# Nanobody edits against flagellar protein FlaG

The target is flagellar protein FlaG from Acidaminococcus, possibly a single domain of it.

Target sequence: MTNMKHRDPKTDDIYMISDRKGWRKTREGQKMTLELNEEQRAELARLQALDAKQKARVLELLENTLSAADVHVFLTLDDSKETVTISYLESCKPNKVVNINLDNPMAMLVDIFKSAGRDLLEEA

Starting nanobody, numbered sequentially like the target: QVQLQESGGGLVQAGGSLRLSCAASGSDFDIEQAGWYRQAPGKQREFVAISHKATEKYAGSVKGRFTISRDNAKNTVYLQMNSLEPEDTAVYYCNVQTPEDAYWGQGTQVTVSA

Folding the sequences together gives this model.
Amino acid sequence: MTNMKHRDPKTDDIYMISDRKGWRKTREGQKMTLELNEEQRAELARLQALDAKQKARVLELLENTLSAADVHVFLTLDDSKETVTISYLESCKPNKVVNINLDNPMAMLVDIFKSAGRDLLEEA
Amino acid sequence: QVQLQESGGGLVQAGGSLRLSCAASGSDFDIEQAGWYRQAPGKQREFVAISHKATEKYAGSVKGRFTISRDNAKNTVYLQMNSLEPEDTAVYYCNVQTPEDAYWGQGTQVTVSA
């Protein structure tokens, strides 16, 4: 099982759960607040950096896939702000900032296409 | 308004190096994204390099030879061009984007002789 950080926007609680979710809430609405020592904070930061690296790799693959379809963009992840910025390398129109989901790379891709799919199509 | 002034172009032999500068002046702003583009005679303008915050991307034809950088204290963006080839001959343009607008320099000529 793989644990991932997740934020509940209604309560601002942070969860860890087995695969791509944050902490699991226990017993219907009971929330858990994590108190972390320095070693636990360092390990959480390491895991968050690995997750951010995977998302950045997926964005690089998306850039390459779009380039094969003659759509030339630069996709910049800011994991701390939970955004992806789309820079248009040929048209040079203003950047598009997409708010992304913290959950996983597929959710990030869905957020990108929901917000900017038409803009990307117009670049083709 | 922001004004961009490129400098550092010129004539160089193949295999040589040049460093282009793009100095930004005008309104109070922080450069978060800057890029370099080039246009050879009879061709479309093409992307060379972009820097957004702490990340960079390069056109495949220049990767490993060109490096974009910046000096925030001087509001200046640089393009270090190494191992220049005749195919790099073009007018080079600096581009800066803000959330509201895009700004372009007037260009500097780079000519690489065989």

All structures and binding outcomes described here were computed rather than measured.

## CDR2 and the flanking loops

The first step combined His52Trp and Glu56Ile in CDR2, and predicted affinity fell sharply. His52 had packed against target Phe74, Thr76 and Thr85 and hydrogen-bonded to Thr76, while Glu56 only grazed Phe74. The variant had no reliable pose, so the cause was unclear, and the starting sequence remained the working design.

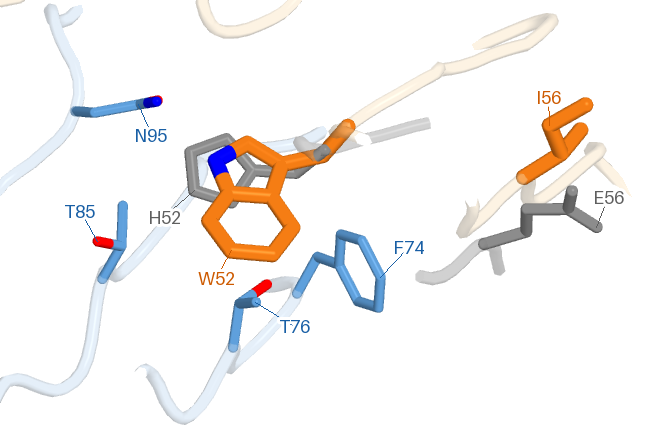
His52Trp and Glu56Ile near target Phe74, Thr76 and Thr85, with old side chains gray, new ones orange and target residues blue. In every panel, a dashed line is a polar contact in that particular model; a bond that most other predictions lack is treated as absent in the text.

Gln33Ser in CDR1 and Gln97Arg in CDR3 had a strongly negative predicted effect. Gln33 had hydrogen-bonded to target Ser87 and Asn95, and Gln97 had rested on Pro94 and bonded to the Asn95 backbone. No dependable model emerged, though serine may have been too short for those partners.

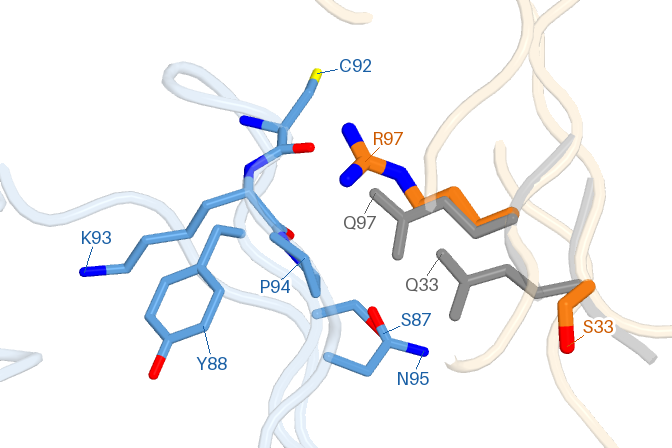
Gln97Arg and Gln33Ser, overlaid on the earlier pose, near target Ser87, Pro94 and Asn95.

With His52Trp, Thr55Lys and Gln97Trp, predicted affinity rose. Thr55 had scarcely reached the target, whereas Lys55 formed a salt bridge with its Glu63, packed against Phe74 and hydrogen-bonded to the Leu75 backbone. Trp52 lay on target Thr76 and Thr85, and Trp97 on Pro94 and Asn95. Binder Lys53 gained packing against Asp78, while binder Arg45 lost its bond to the Glu90 backbone. The new lysine was a plausible contributor, but no edit was isolated. All three entered the working design, so Trp52 alone could hardly explain the first step.

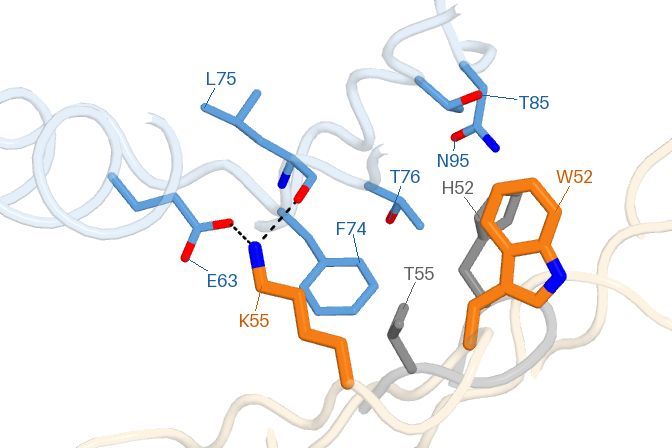
His52Trp and Thr55Lys beside target Glu63, Phe74, Leu75 and Thr76.

Gln33Glu with Glu56Val was predicted to destabilize the complex greatly. Glutamate keeps the shape of Gln33 but adds a charge and cannot donate a hydrogen bond, which may have disturbed the contact with target Asn95. Without a credible pose, the valine could not be excluded.

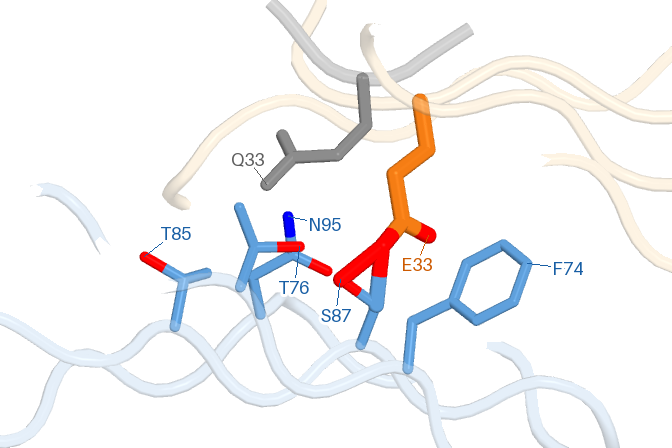
Gln33Glu near target Thr76, Ser87 and Asn95.

## Around target Phe74 and Leu89

Predicted affinity was far lower after Ile50Leu and Lys57Asn. Both original residues had packed against target Phe74 and Leu89, and Lys57 also paired with Glu63. The variant could not be placed with confidence, but asparagine lacks lysine's charge and long aliphatic stem, and leucine branches differently from isoleucine.

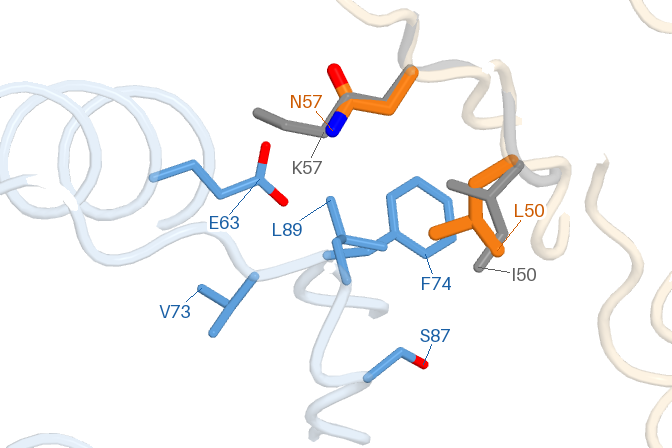
Lys57Asn and Ile50Leu, overlaid on the earlier pose, near target Glu63, Phe74 and Leu89.

The next step paired Ile50Met with Trp97Ser, for a large negative predicted effect and no trustworthy pose. Flexible methionine may have fitted target Phe74 and Leu89 less snugly, and serine offered little to replace the ring lying over Pro94 and Asn95.

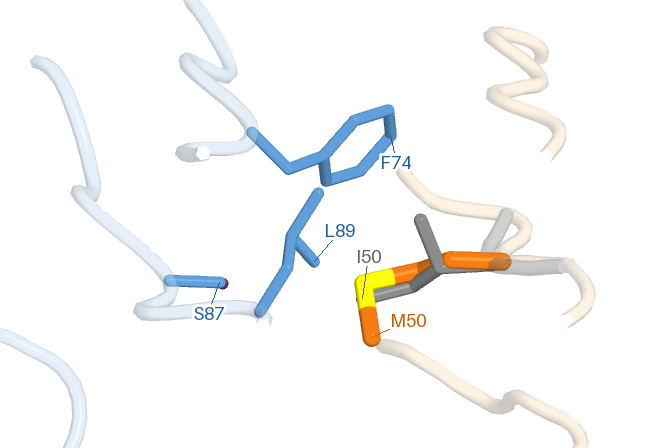
Ile50Met, overlaid on the earlier pose, beside target Phe74, Ser87 and Leu89.

Ile50Gly, Lys53Arg and Lys55Ser sent predicted affinity steeply down, leaving the binding mode unresolved. Arginine could in principle preserve the salt bridge to target Asp78. Glycine, however, removed the side chain facing Phe74 and Leu89, and serine gave up the charge paired with Glu63.

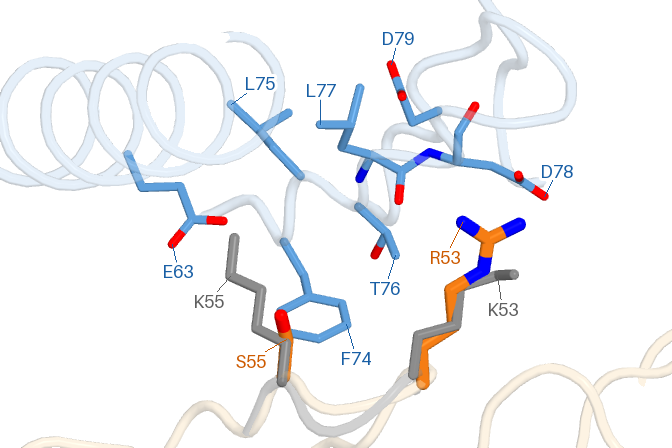
Lys55Ser and Lys53Arg, overlaid on the earlier pose, near target Glu63, Phe74 and Asp78.

Ile50Trp and Trp52Phe were predicted to destabilize the complex severely. No convincing pose was found. Tryptophan may have been too bulky against target Phe74 and Leu89, while phenylalanine offered a smaller ring to Thr76 and Thr85.

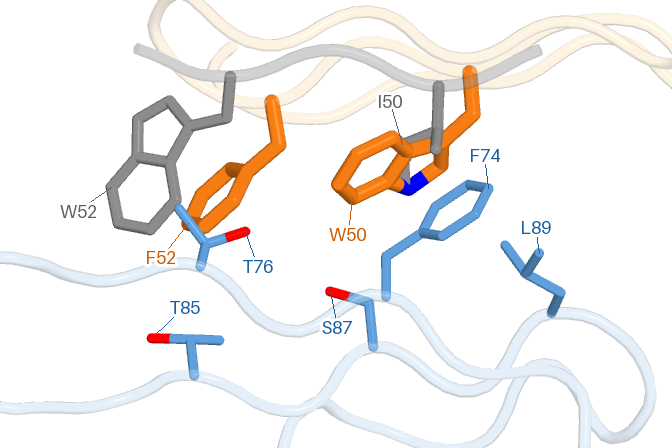
Ile50Trp and Trp52Phe near target Phe74, Thr76, Thr85 and Leu89.

## The Glu63 helix and the neighboring strand

For Lys55Arg with Glu56Leu, predicted affinity was lower. Arg55 kept the lysine's contacts and added a salt bridge to target Glu60, while Leu56 stayed marginal. Elsewhere, binder Gln33 lost its bond to Asn95, binder Lys53 lost its packing on Asp78, and binder Glu32 came near that same acidic residue. These shifts may have outweighed the added ion pair, and neither edit was kept.

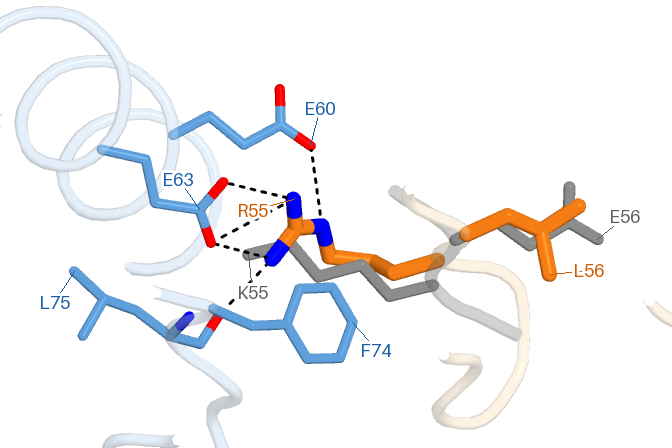
Lys55Arg and Glu56Leu near target Glu60, Glu63, Phe74 and Leu75.

Phe29Ser, Lys53Asn and Trp97Gln produced a large fall in predicted affinity, with no reliable pose. Phe29 had made no persistent target contact, though it may have supported CDR1. Asparagine gave up the salt bridge to target Asp78, and glutamine restored the starting residue opposite Pro94 and Asn95.

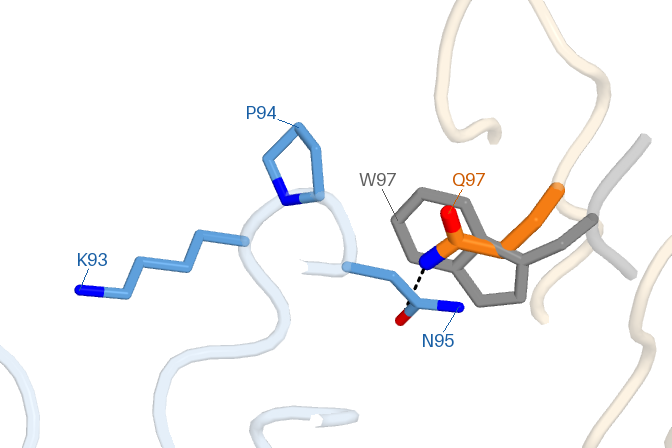
Trp97Gln beside target Lys93, Pro94 and Asn95.

The predicted effect of Glu56Leu and Lys57Leu was strongly negative, and the pose became uncertain. Leu56 had already appeared in a well-defined complex, so suspicion fell on position 57. Leucine there might still pack against target Phe74 and Leu89, but could not pair with Glu63.

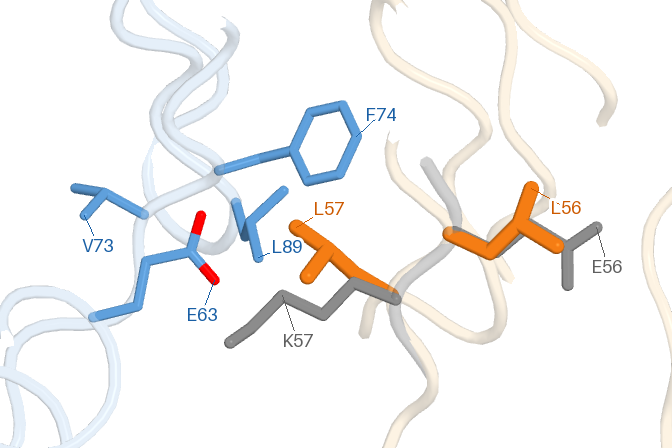
Lys57Leu and Glu56Leu, overlaid on the earlier pose, near target Glu63, Phe74 and Leu89.

After Ile50Glu, Ser51Gly and Glu56Phe, predicted affinity was much lower, with no dependable model. Ser51 and Glu56 had only brushed target Phe74. A carboxylate at position 50 would be costly to bury against Phe74 and Leu89, and glycine may also have loosened the binder's backbone.

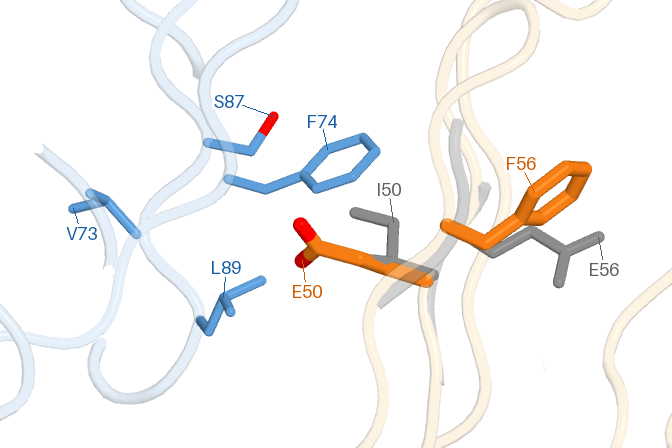
Ile50Glu and Glu56Phe, overlaid on the earlier pose, near target Phe74 and Leu89.

## Target Thr76 to Asp78 and the interface rim

Lys53Arg together with Ala102His was predicted to stabilize the complex. Arg53 kept the salt bridge to target Asp78, though not the lysine's packing, and position 102 made no lasting contact before or after. Binder Gln33 now packed against Phe74 and hydrogen-bonded to Thr76, and binder Trp52 reached Leu77. The gain may have come from this closer seating along the strand, although the edits were not separated. Both joined the working design.

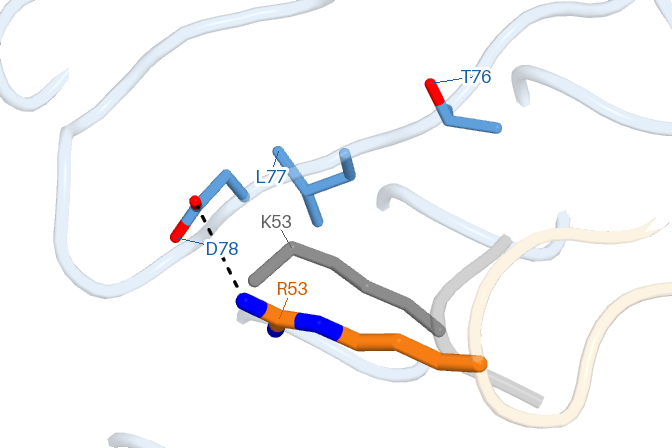
Lys53Arg beside target Thr76, Leu77 and Asp78.

Predicted affinity dropped heavily with Lys55Gly and His102Phe, and no firm pose remained. Since His102 had no stable target contact, the likelier cause was losing the Lys55 side chain, which had engaged target Glu63 and Phe74.

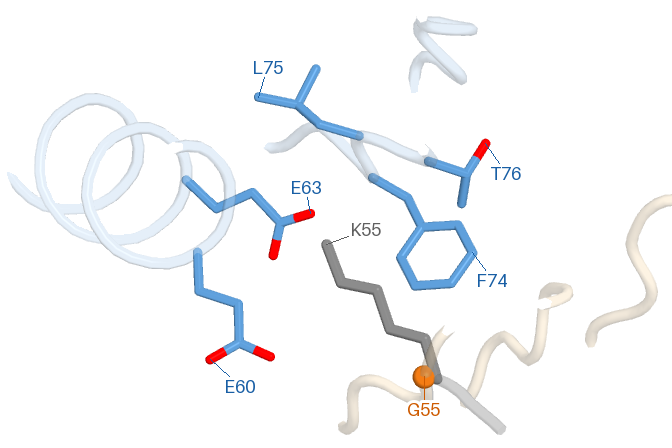
Lys55Gly, overlaid on the earlier pose, near target Glu63, Phe74 and Leu75.

Asp28Ser, Glu56Ile and Glu100Tyr left predicted affinity essentially unchanged. Positions 28 and 100 stayed clear of the target, and Ile56 only skimmed its Phe74. Binder Gln33 exchanged its contacts with Phe74 and Thr76 for a hydrogen bond to Ser87. The edits were not retained. Both Trp52 and Ile56 were accommodated here, so the contacts left the first step unexplained.

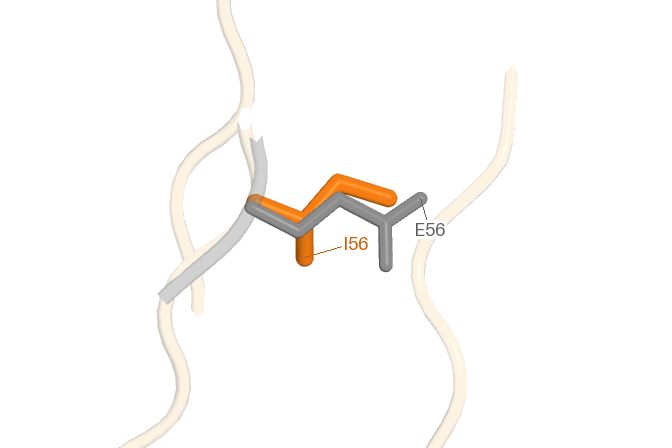
Glu56Ile, with no target residue close enough to be drawn.

Ile50Leu, Trp52Met and Lys57Glu had a large negative predicted effect. The variant could not be positioned reliably, but glutamate at 57 would be expected to repel target Glu63. Methionine also lacked the broad ring that had covered target Phe74, Thr76, Leu77 and Asp78, and Leu50 again altered the packing at Leu89.

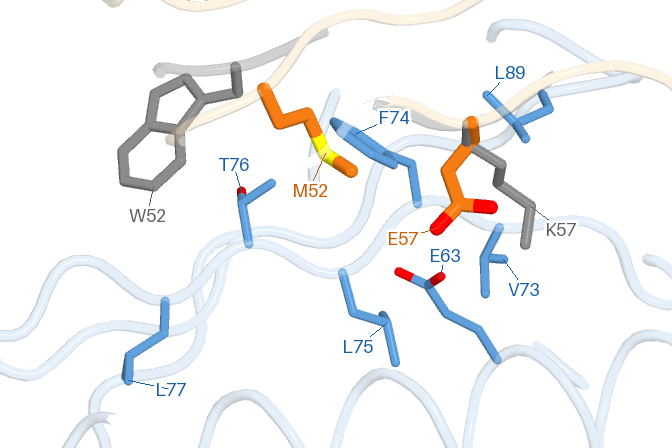
Trp52Met and Lys57Glu, overlaid on the earlier pose, near target Glu63, Phe74, Thr76 and Leu77.

With Ile50Phe, Trp52Glu and Lys55Phe, predicted affinity fell a long way and no credible pose survived. Phe50 may have crowded target Phe74 and Leu89, Glu52 would put negative charge near Asp78, and Phe55 could not form the salt bridge to Glu63.

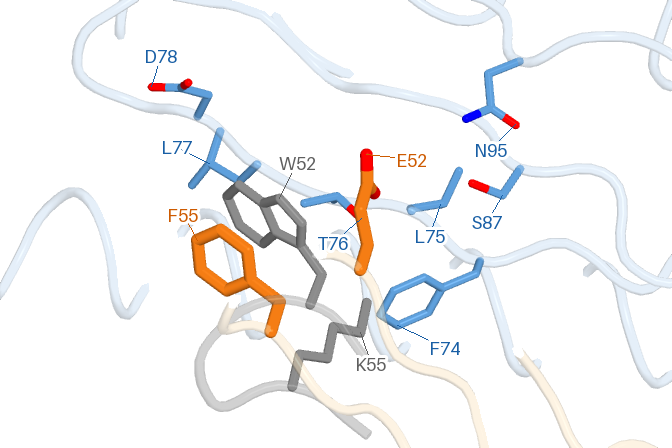
Trp52Glu and Lys55Phe near target Phe74, Thr76 and Asp78.

## The whole interface

The best design carried His52Trp, Lys53Arg, Thr55Lys, Gln97Trp and Ala102His. Its predicted affinity was far higher than that of the starting nanobody, and its interface was modelled with moderate confidence.

Final sequence: QVQLQESGGGLVQAGGSLRLSCAASGSDFDIEQAGWYRQAPGKQREFVAISWRAKEKYAGSVKGRFTISRDNAKNTVYLQMNSLEPEDTAVYYCNVWTPEDHYWGQGTQVTVSA

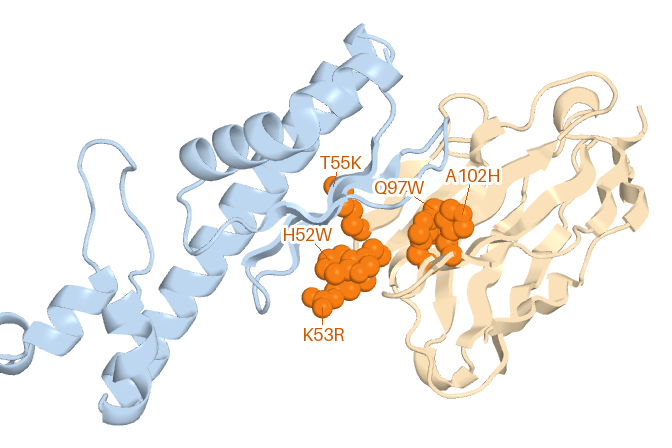
The final complex, with the target pale blue, the binder pale orange and side chains that differ from the start as orange spheres.

The predictions favored a CDR2 that combines nonpolar packing with positive charge. Binder Ile50 covered target Phe74 and Leu89, and Trp52 lay along the strand from Phe74 to Asp78. Lys55 and Lys57 each suited a site needing both an aliphatic stem against Phe74 and a charged tip toward Glu63. A basic residue at 53, arginine in the best design, met Asp78.

Around this core, the models favored a neutral polar Gln33 and a broad Trp97 against target Asn95. Framework residues completed the surface, with Phe47 on target Leu89, Tyr37 bonded to the Leu89 backbone, and Tyr37, Arg45 and Trp104 against Cys92. Binder positions 28, 56 and 100 offered little contact to build on.

The predictions argued against replacing Ile50, even conservatively, removing positive charge at 53, 55 or 57, or shrinking either interface tryptophan. Every such edit came with others, so these are recurring patterns rather than isolated effects.